A minibinder for a Maricaulis acetyltransferase

The starting design is an 87-residue minibinder that rests two strands and a helix mainly against a helix of its target, the 30S ribosomal protein S5 alanine N-acetyltransferase from Maricaulis.

Target: MNPFDPLPEKPVLTDGAITLRPATMTDMWPVHGWRNGPHVRRNMYTDHPIEPWEHQTWYRIALGDPEREIRIIQCDGRDIGVVILSGIDPRQRSASWAFYIGEADLTGRGVGSAVERLVIDHAFTTLGLETLRCEVLEFNAPVLGLHRKFGFEETDRIENRVRRDGRPVAAICLELQRDRWAGDARQQATG

Starting design: MSDDDDEEIVLVKNGDDYDVSREFEIDVDEDFELEITAEGDKVRETVSASSDDSDEANEAADEAFRLALKLLKKHGRATIKKRRLKR

Backbone model:
């Protein structure tokens, strides 16, 4: 059986108060608003405000991309952010991912941890992947710390990935292998 | 393209994402052709649609986007140009 054969519908993922539901076209403008929030924008590769036409074209393309999965983060039924898996590759059994929380009054340490658990479990069990990757700007210490807590390890560093205030900034590349998650990383995340 | 009001969408790979540099509207009131290119026109695909059918127009746009994504992932950059077809 091919583990990447399409399912009849994408499942909703739940961990306590946190839910990851599949995104639809109706989520286009909330996603735009969150992405353009200054605290989100500064941690992304593209820091300038994204024009509505730019986002609309991107969103339609991204939502239709079979190698991408966009999910809305909900906390107690309220939409608060987005998860994106990208470059889903059934031959390499790998993907990249990122997330951001747009609703600042609902952010907390438990939200990020729940999102991370759900995404890792989804990637390794539902999608059958072997490797999950992420790229994080070097100054984003909270997100780097969160990924490391869940067993992600640095594999590379991309120098001069972006510029901020005229200075080059590197991106940190991290990976999590399925075997590490099954053995060690879950235990550490609970301790 | 130098004909009338043609516009283009350019997709450029940006890590595991892509940037969009331009936009055009897919009008269903005129026949059109979408030309998808990469590698400075070395790679070229086309998709056409009739103005009589908005479902056909949307399907053509979705196919052009799918082809553009394929080229973007392979070449790091892809361009979609729209051209009105005269009847």
């Amino acid at each position: 059986m091919n583990p990447f054969d399409p399912l009849p519908e994408k499942p909703v993922l739940t961990d306590g108060a946190i839910t990851l539901r599949p995104a639809t076209m109706t989520d286009m403008w909330p996603v735009h608003g969150w992405r353009n929030g200054p605290h989100v924008r500064r941690n992304m590769y593209t820091d300038h405000p994204i024009e509505p036409w730019e986002h609309q074209t991107w969103y339609r393309i991204a939502l239709g991309d079979p190698e991408r999965e966009i999910r809305i983060i909900q906390c107690d039924g309220r939409d608060i952010g987005v998860v994106i898996l990208s470059g889903i590759d059934p031959r390499q059994r790998s993907a990249s991912w990122a997330f951001y929380i747009g609703e600042a009054d609902l952010t907390g340490r438990g939200v990020g941890s729940a999102v991370e658990r759900l995404v890792i479990d989804h990637a390794f069990t539902t999608l059958g992947l072997e490797t999950l990757r992420c790229e994080v700007l070097e100054f984003n210490a909270p997100v780097l710390g969160l990924h490391r807590k869940f067993g992600f390890e640095e594999t590379d560093r991309i120098e001069n990935r972006v510029r901020r205030d005229g200075r080059p900034v590197a991106a940190i590349c991290l990976e999590l292998q399925r075997d590490r998650w099954a053995g060690d990383a879950r235990q550490q995340a609970t301790g | 393209m130098s004909d009338d009001d043609d516009e283009e969408i350019v997709l450029v790979k940006n890590g595991d994402d892509y940037d969009v540099s331009r936009e055009f509207e897919i009008d269903v009131d005129e026949d059109f052709e979408l030309e998808i290119t990469a590698e400075g026109d070395k790679v070229r695909e086309t998709v056409s649609a009739s103005s009589d059918d908005s479902d056909e127009a949307n399907e053509a746009a979705d196919e052009a986007f799918r082809l553009a994504l394929k080229l973007l992932k392979k070449h790091g950059r892809a361009t979609i140009k729209k051209r009105r077809l005269k009847r």

The binder's I9, L11, Y18, V20, F65 and L69 cover a largely nonpolar patch around the target's T57, W58 and I61, with salt bridges and hydrogen bonds nearby. All structures here are computed models, and the binding outcomes are predictions drawn from them, not measurements. Each mutant is made from and compared with the best design so far, called the template.

What does V20->I do to binding?

Result: It weakens predicted binding. V20, on the binder's second strand, sits against the target's T57 and W58. Isoleucine is only one carbon larger, yet the mutant cannot be placed reliably, which suggests a tight space.

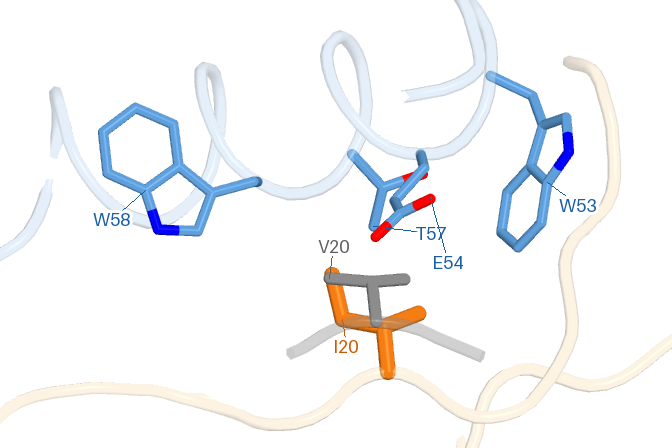
V20->I, with the old side chain gray, the new one orange, and target residues W53, E54, T57 and W58 blue. Only one of the repeated predictions is pictured each time, with dashes for its possible hydrogen bonds; the text goes by what most predictions agree on, which may be fewer bonds.

Does the S21->Y mutant enhance binding to the target?

Result: Yes, it enhances predicted binding and becomes the template. At this second-strand position, serine and tyrosine both only graze the target's W53, so the contacts do not explain the gain.

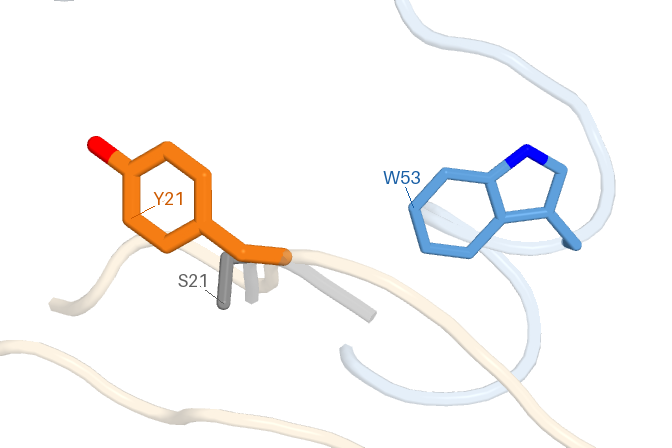
S21->Y beside the target's W53.

After D62->A, does the binder attach better than before?

Result: No, it is predicted to attach far less well. D62, on the binder's helix, forms a salt bridge with the target's R60. Alanine removes that charge pairing, which may be why no dependable binding arrangement emerges.

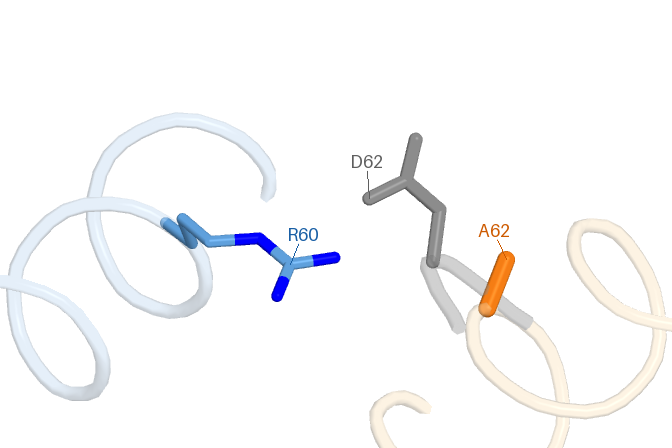
D62->A with the target's R60.

Would V20->W make this binder worse or better?

Result: Far worse, by prediction. Valine's fit against the target's T57 and W58 gives way to an uncertain placement. A bulky indole probably aggravates the crowding suspected with isoleucine.

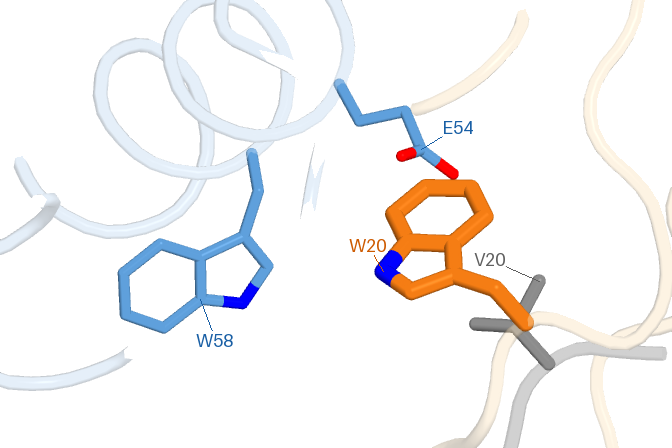
V20->W with the target's E54 and W58, the old binder laid onto the new pose.

What does E23->L do to binding?

Result: It greatly weakens predicted binding. The binder's loop residue E23 leans on the target's W53, and with leucine the modeled complex becomes unreliable. Leucine might seem a natural partner for tryptophan, but this site may prefer a side chain with a polar tip.

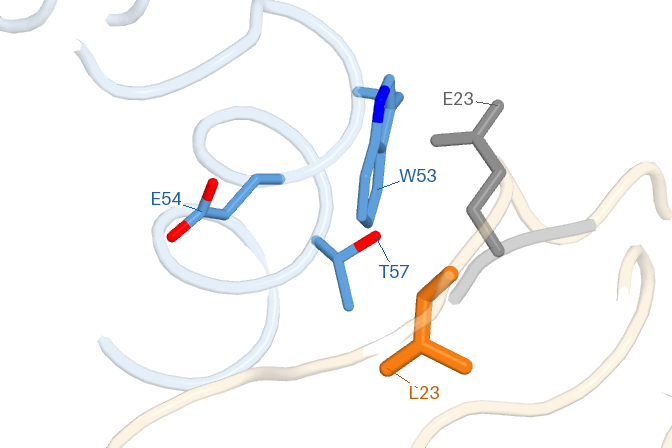
E23->L near the target's W53, E54 and T57.

Does the Y18->I mutant enhance binding?

Result: No, it sharply reduces predicted binding. In the template, second-strand Y18 lies against the target's W58 and I61 and hydrogen-bonds to the backbone of W58 and A62. The mutant finds no convincing position, perhaps because a short, branched side chain cannot replace a flat ring.

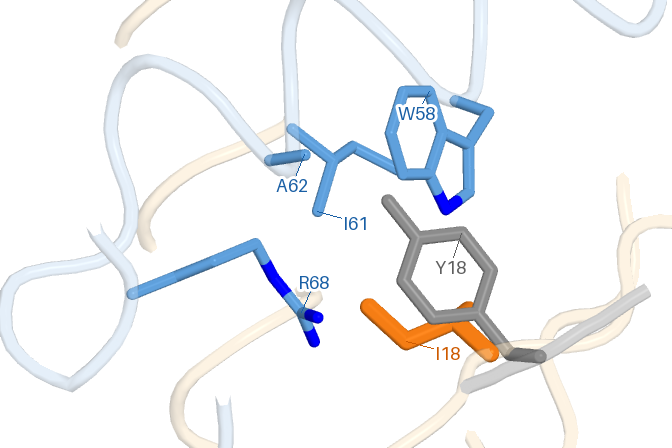
Y18->I among the target's W58, I61, A62 and R68.

With L69->Y, does the binder attach better?

Result: No, it is expected to attach much less well. L69, on the binder's helix, touches the target's I61 and D65. The mutant's placement is doubtful, and tyrosine may simply be too large here.

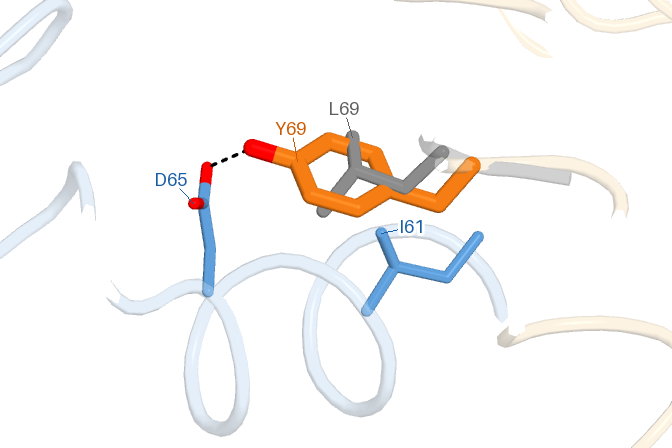
L69->Y with the target's I61 and D65.

Would R22->I make binding worse or better?

Result: Much worse, in the prediction. The binder's loop residue R22 only brushes the target's W53, so lost contacts hardly explain why the mutant has no trustworthy fit. Isoleucine branches close to the backbone and may restrict the loop's shape.

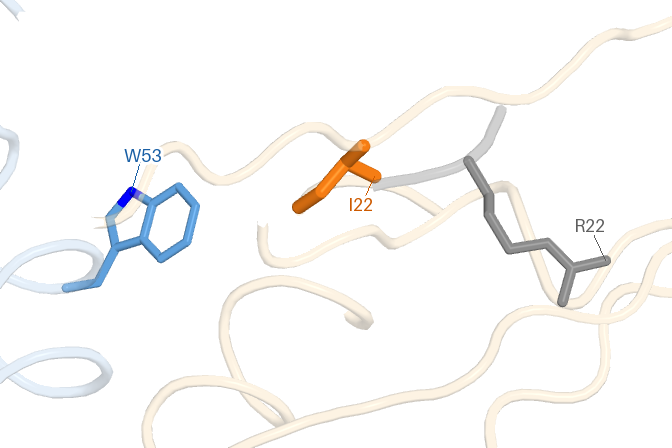
R22->I near the target's W53, with the old binder superimposed on the new pose.

What does V20->I do to binding now that the template carries Y21?

Result: It weakens predicted binding severely. Valine's packing with the target's T57 and W58 again gives way to an uncertain complex. The neighboring tyrosine does not appear to make extra bulk acceptable.

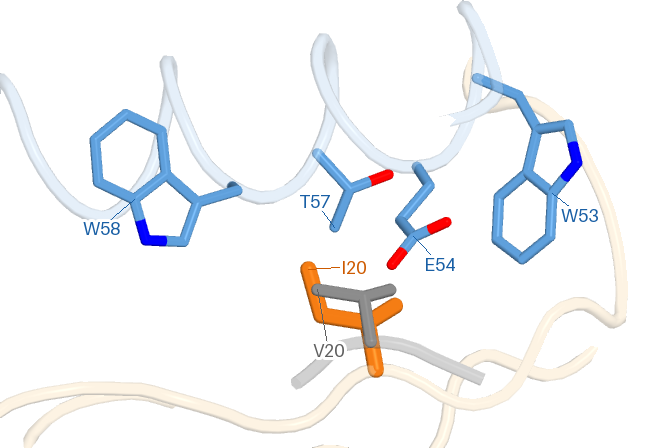
V20->I alongside the target's W53, E54, T57 and W58.

Does the N14->L mutant enhance binding?

Result: No, predicted binding falls steeply. N14, on the binder's first strand, hydrogen-bonds to the target's R161. Leucine is similar in size but cannot make that bond, a plausible reason the mutant cannot be positioned with confidence.

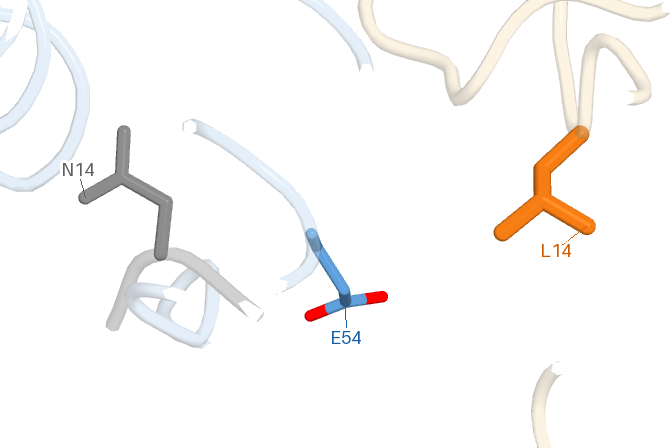
N14->L with the target's E54, the old binder overlaid on the new pose.

After Y18->F, does the binder attach better than before?

Result: Yes, it is predicted to attach far better, and F18 joins Y21 in the template. Removing the hydroxyl ends the hydrogen bonds to the target's backbone, but the ring still meets the target's W58 and I61 and now touches R68. The binder's D17 also loses its salt bridge to that arginine. Taken with the isoleucine mutant, this suggests that the ring is what matters, and that the hydroxyl's bonds may not repay the cost of taking it out of water.

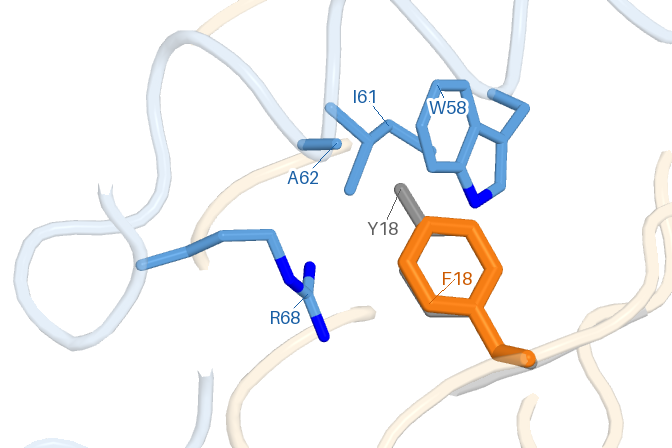
Y18->F among the target's W58, I61, A62 and R68.

Would D19->N make this binder worse or better?

Result: Neither; predicted binding is about the same, and the template keeps D19. Both side chains hydrogen-bond from the second strand to the target's T46, so the charge seems dispensable.

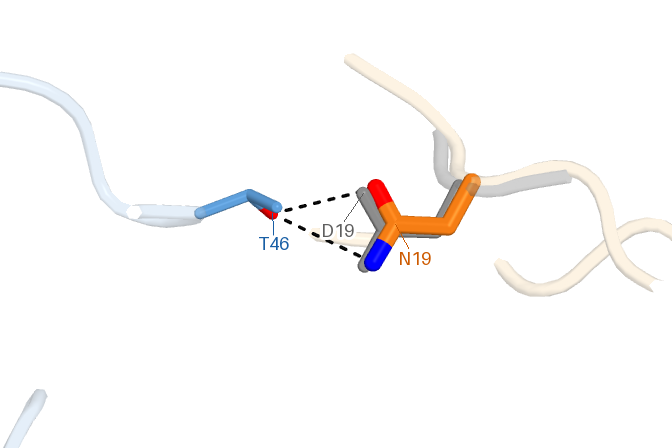
D19->N beside the target's T46.

What does D17->N do to binding?

Result: It weakens predicted binding. At this second-strand position, either residue rests against the target's W58 and hydrogen-bonds to it, leaving the loss unexplained by direct contacts. Aspartate may still attract the target's R68 from a distance.

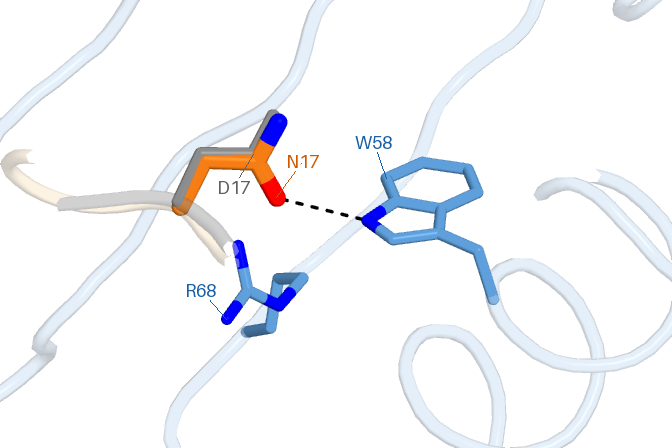
D17->N with the target's W58 and R68.

Does the D16->Y mutant enhance binding?

Result: No, it greatly reduces predicted binding. The binder's loop residue D16 touches and hydrogen-bonds to the target's S96 and makes a backbone hydrogen bond with the target's R68. Tyrosine keeps no consistent contact, and the binder shifts. Those bonds apparently outweigh any repulsion between aspartate and the target's nearby E135.

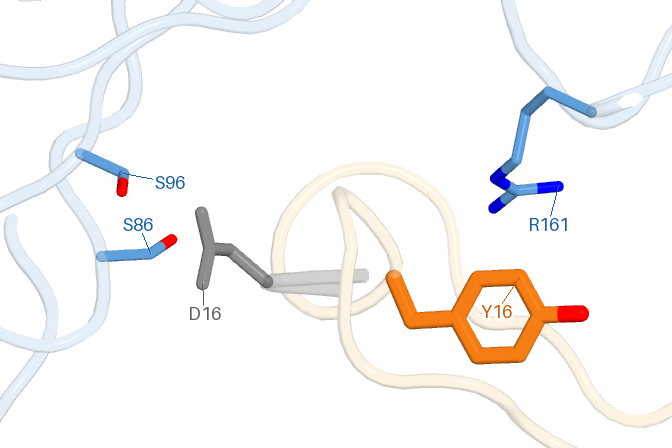
D16->Y near the target's S86, S96 and R161.

With F18 in the template, does E23->L help the binder attach?

Result: No, it is again predicted to attach far less well. This time leucine keeps glutamate's contact with the target's W53. Elsewhere, the binder's I9 leaves the target's T57, while the binder's K73 gains contact with the target's E67. These small rearrangements do not clearly account for so large a drop.

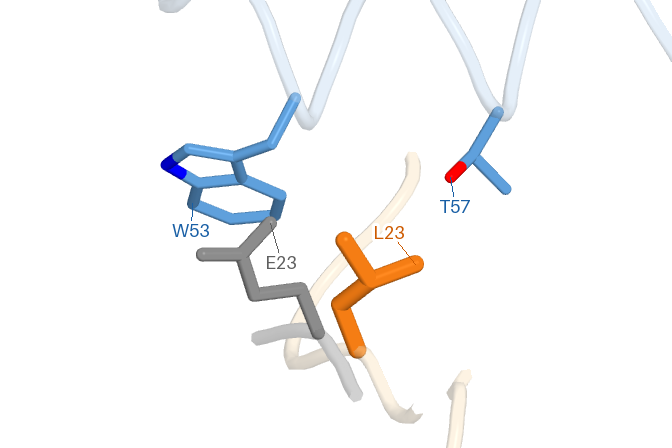
E23->L with the target's W53 and T57.

Would R22->G make binding worse or better?

Result: Better, by prediction, and G22 enters the template. Where arginine only skims the target's W53, glycine makes a backbone hydrogen bond to the target's E54, which the binder's V20 now touches too. Glycine's flexibility may let the loop settle closer, consistent with the poor result for the more restrictive isoleucine.

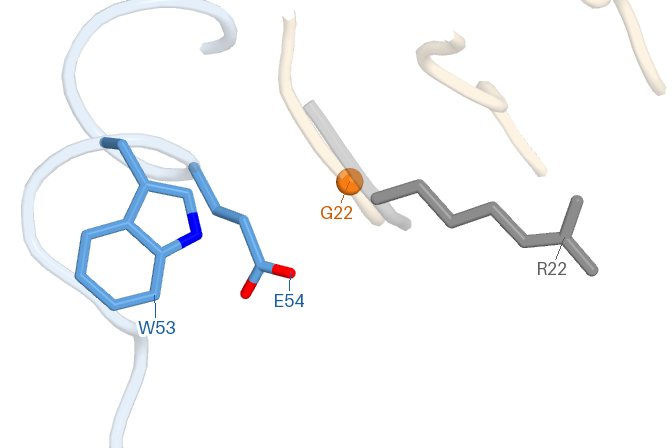
R22->G beside the target's W53 and E54.

The best design overall carries Y18->F, S21->Y and R22->G. It is predicted to bind far better than the start, and its interface is modeled with confidence.

Final design: MSDDDDEEIVLVKNGDDFDVYGEFEIDVDEDFELEITAEGDKVRETVSASSDDSDEANEAADEAFRLALKLLKKHGRATIKKRRLKR

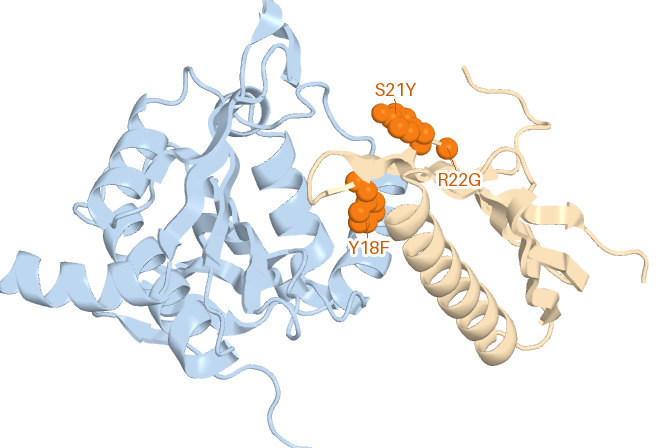
The whole final complex, with the target pale blue, the binder pale orange, and side chains that differ from the start as orange spheres.

For this target, the predictions favor closely fitted nonpolar side chains over its T57, W58 and I61. On the binder, that means phenylalanine at 18 in preference to tyrosine or isoleucine, a small valine at 20, and leucine at 69, supported by the untested I9, L11 and F65. Beside this core, they favor tyrosine at 21, for unclear reasons, a flexible glycine at 22, and glutamate at 23 against the target's W53.

Around the edge, they favor polar partners: binder N14 for target R161, binder D16 for target S96 and R68, binder D17 for target W58, and binder D62 for target R60. Binder position 19 accepts either aspartate or asparagine opposite the target's T46. The changes to avoid, by these predictions, are extra bulk at 20 or 69, isoleucine at 22, leucine at 23, loss of the charge at 17, and hydrophobic replacements at 14, 16 or 62.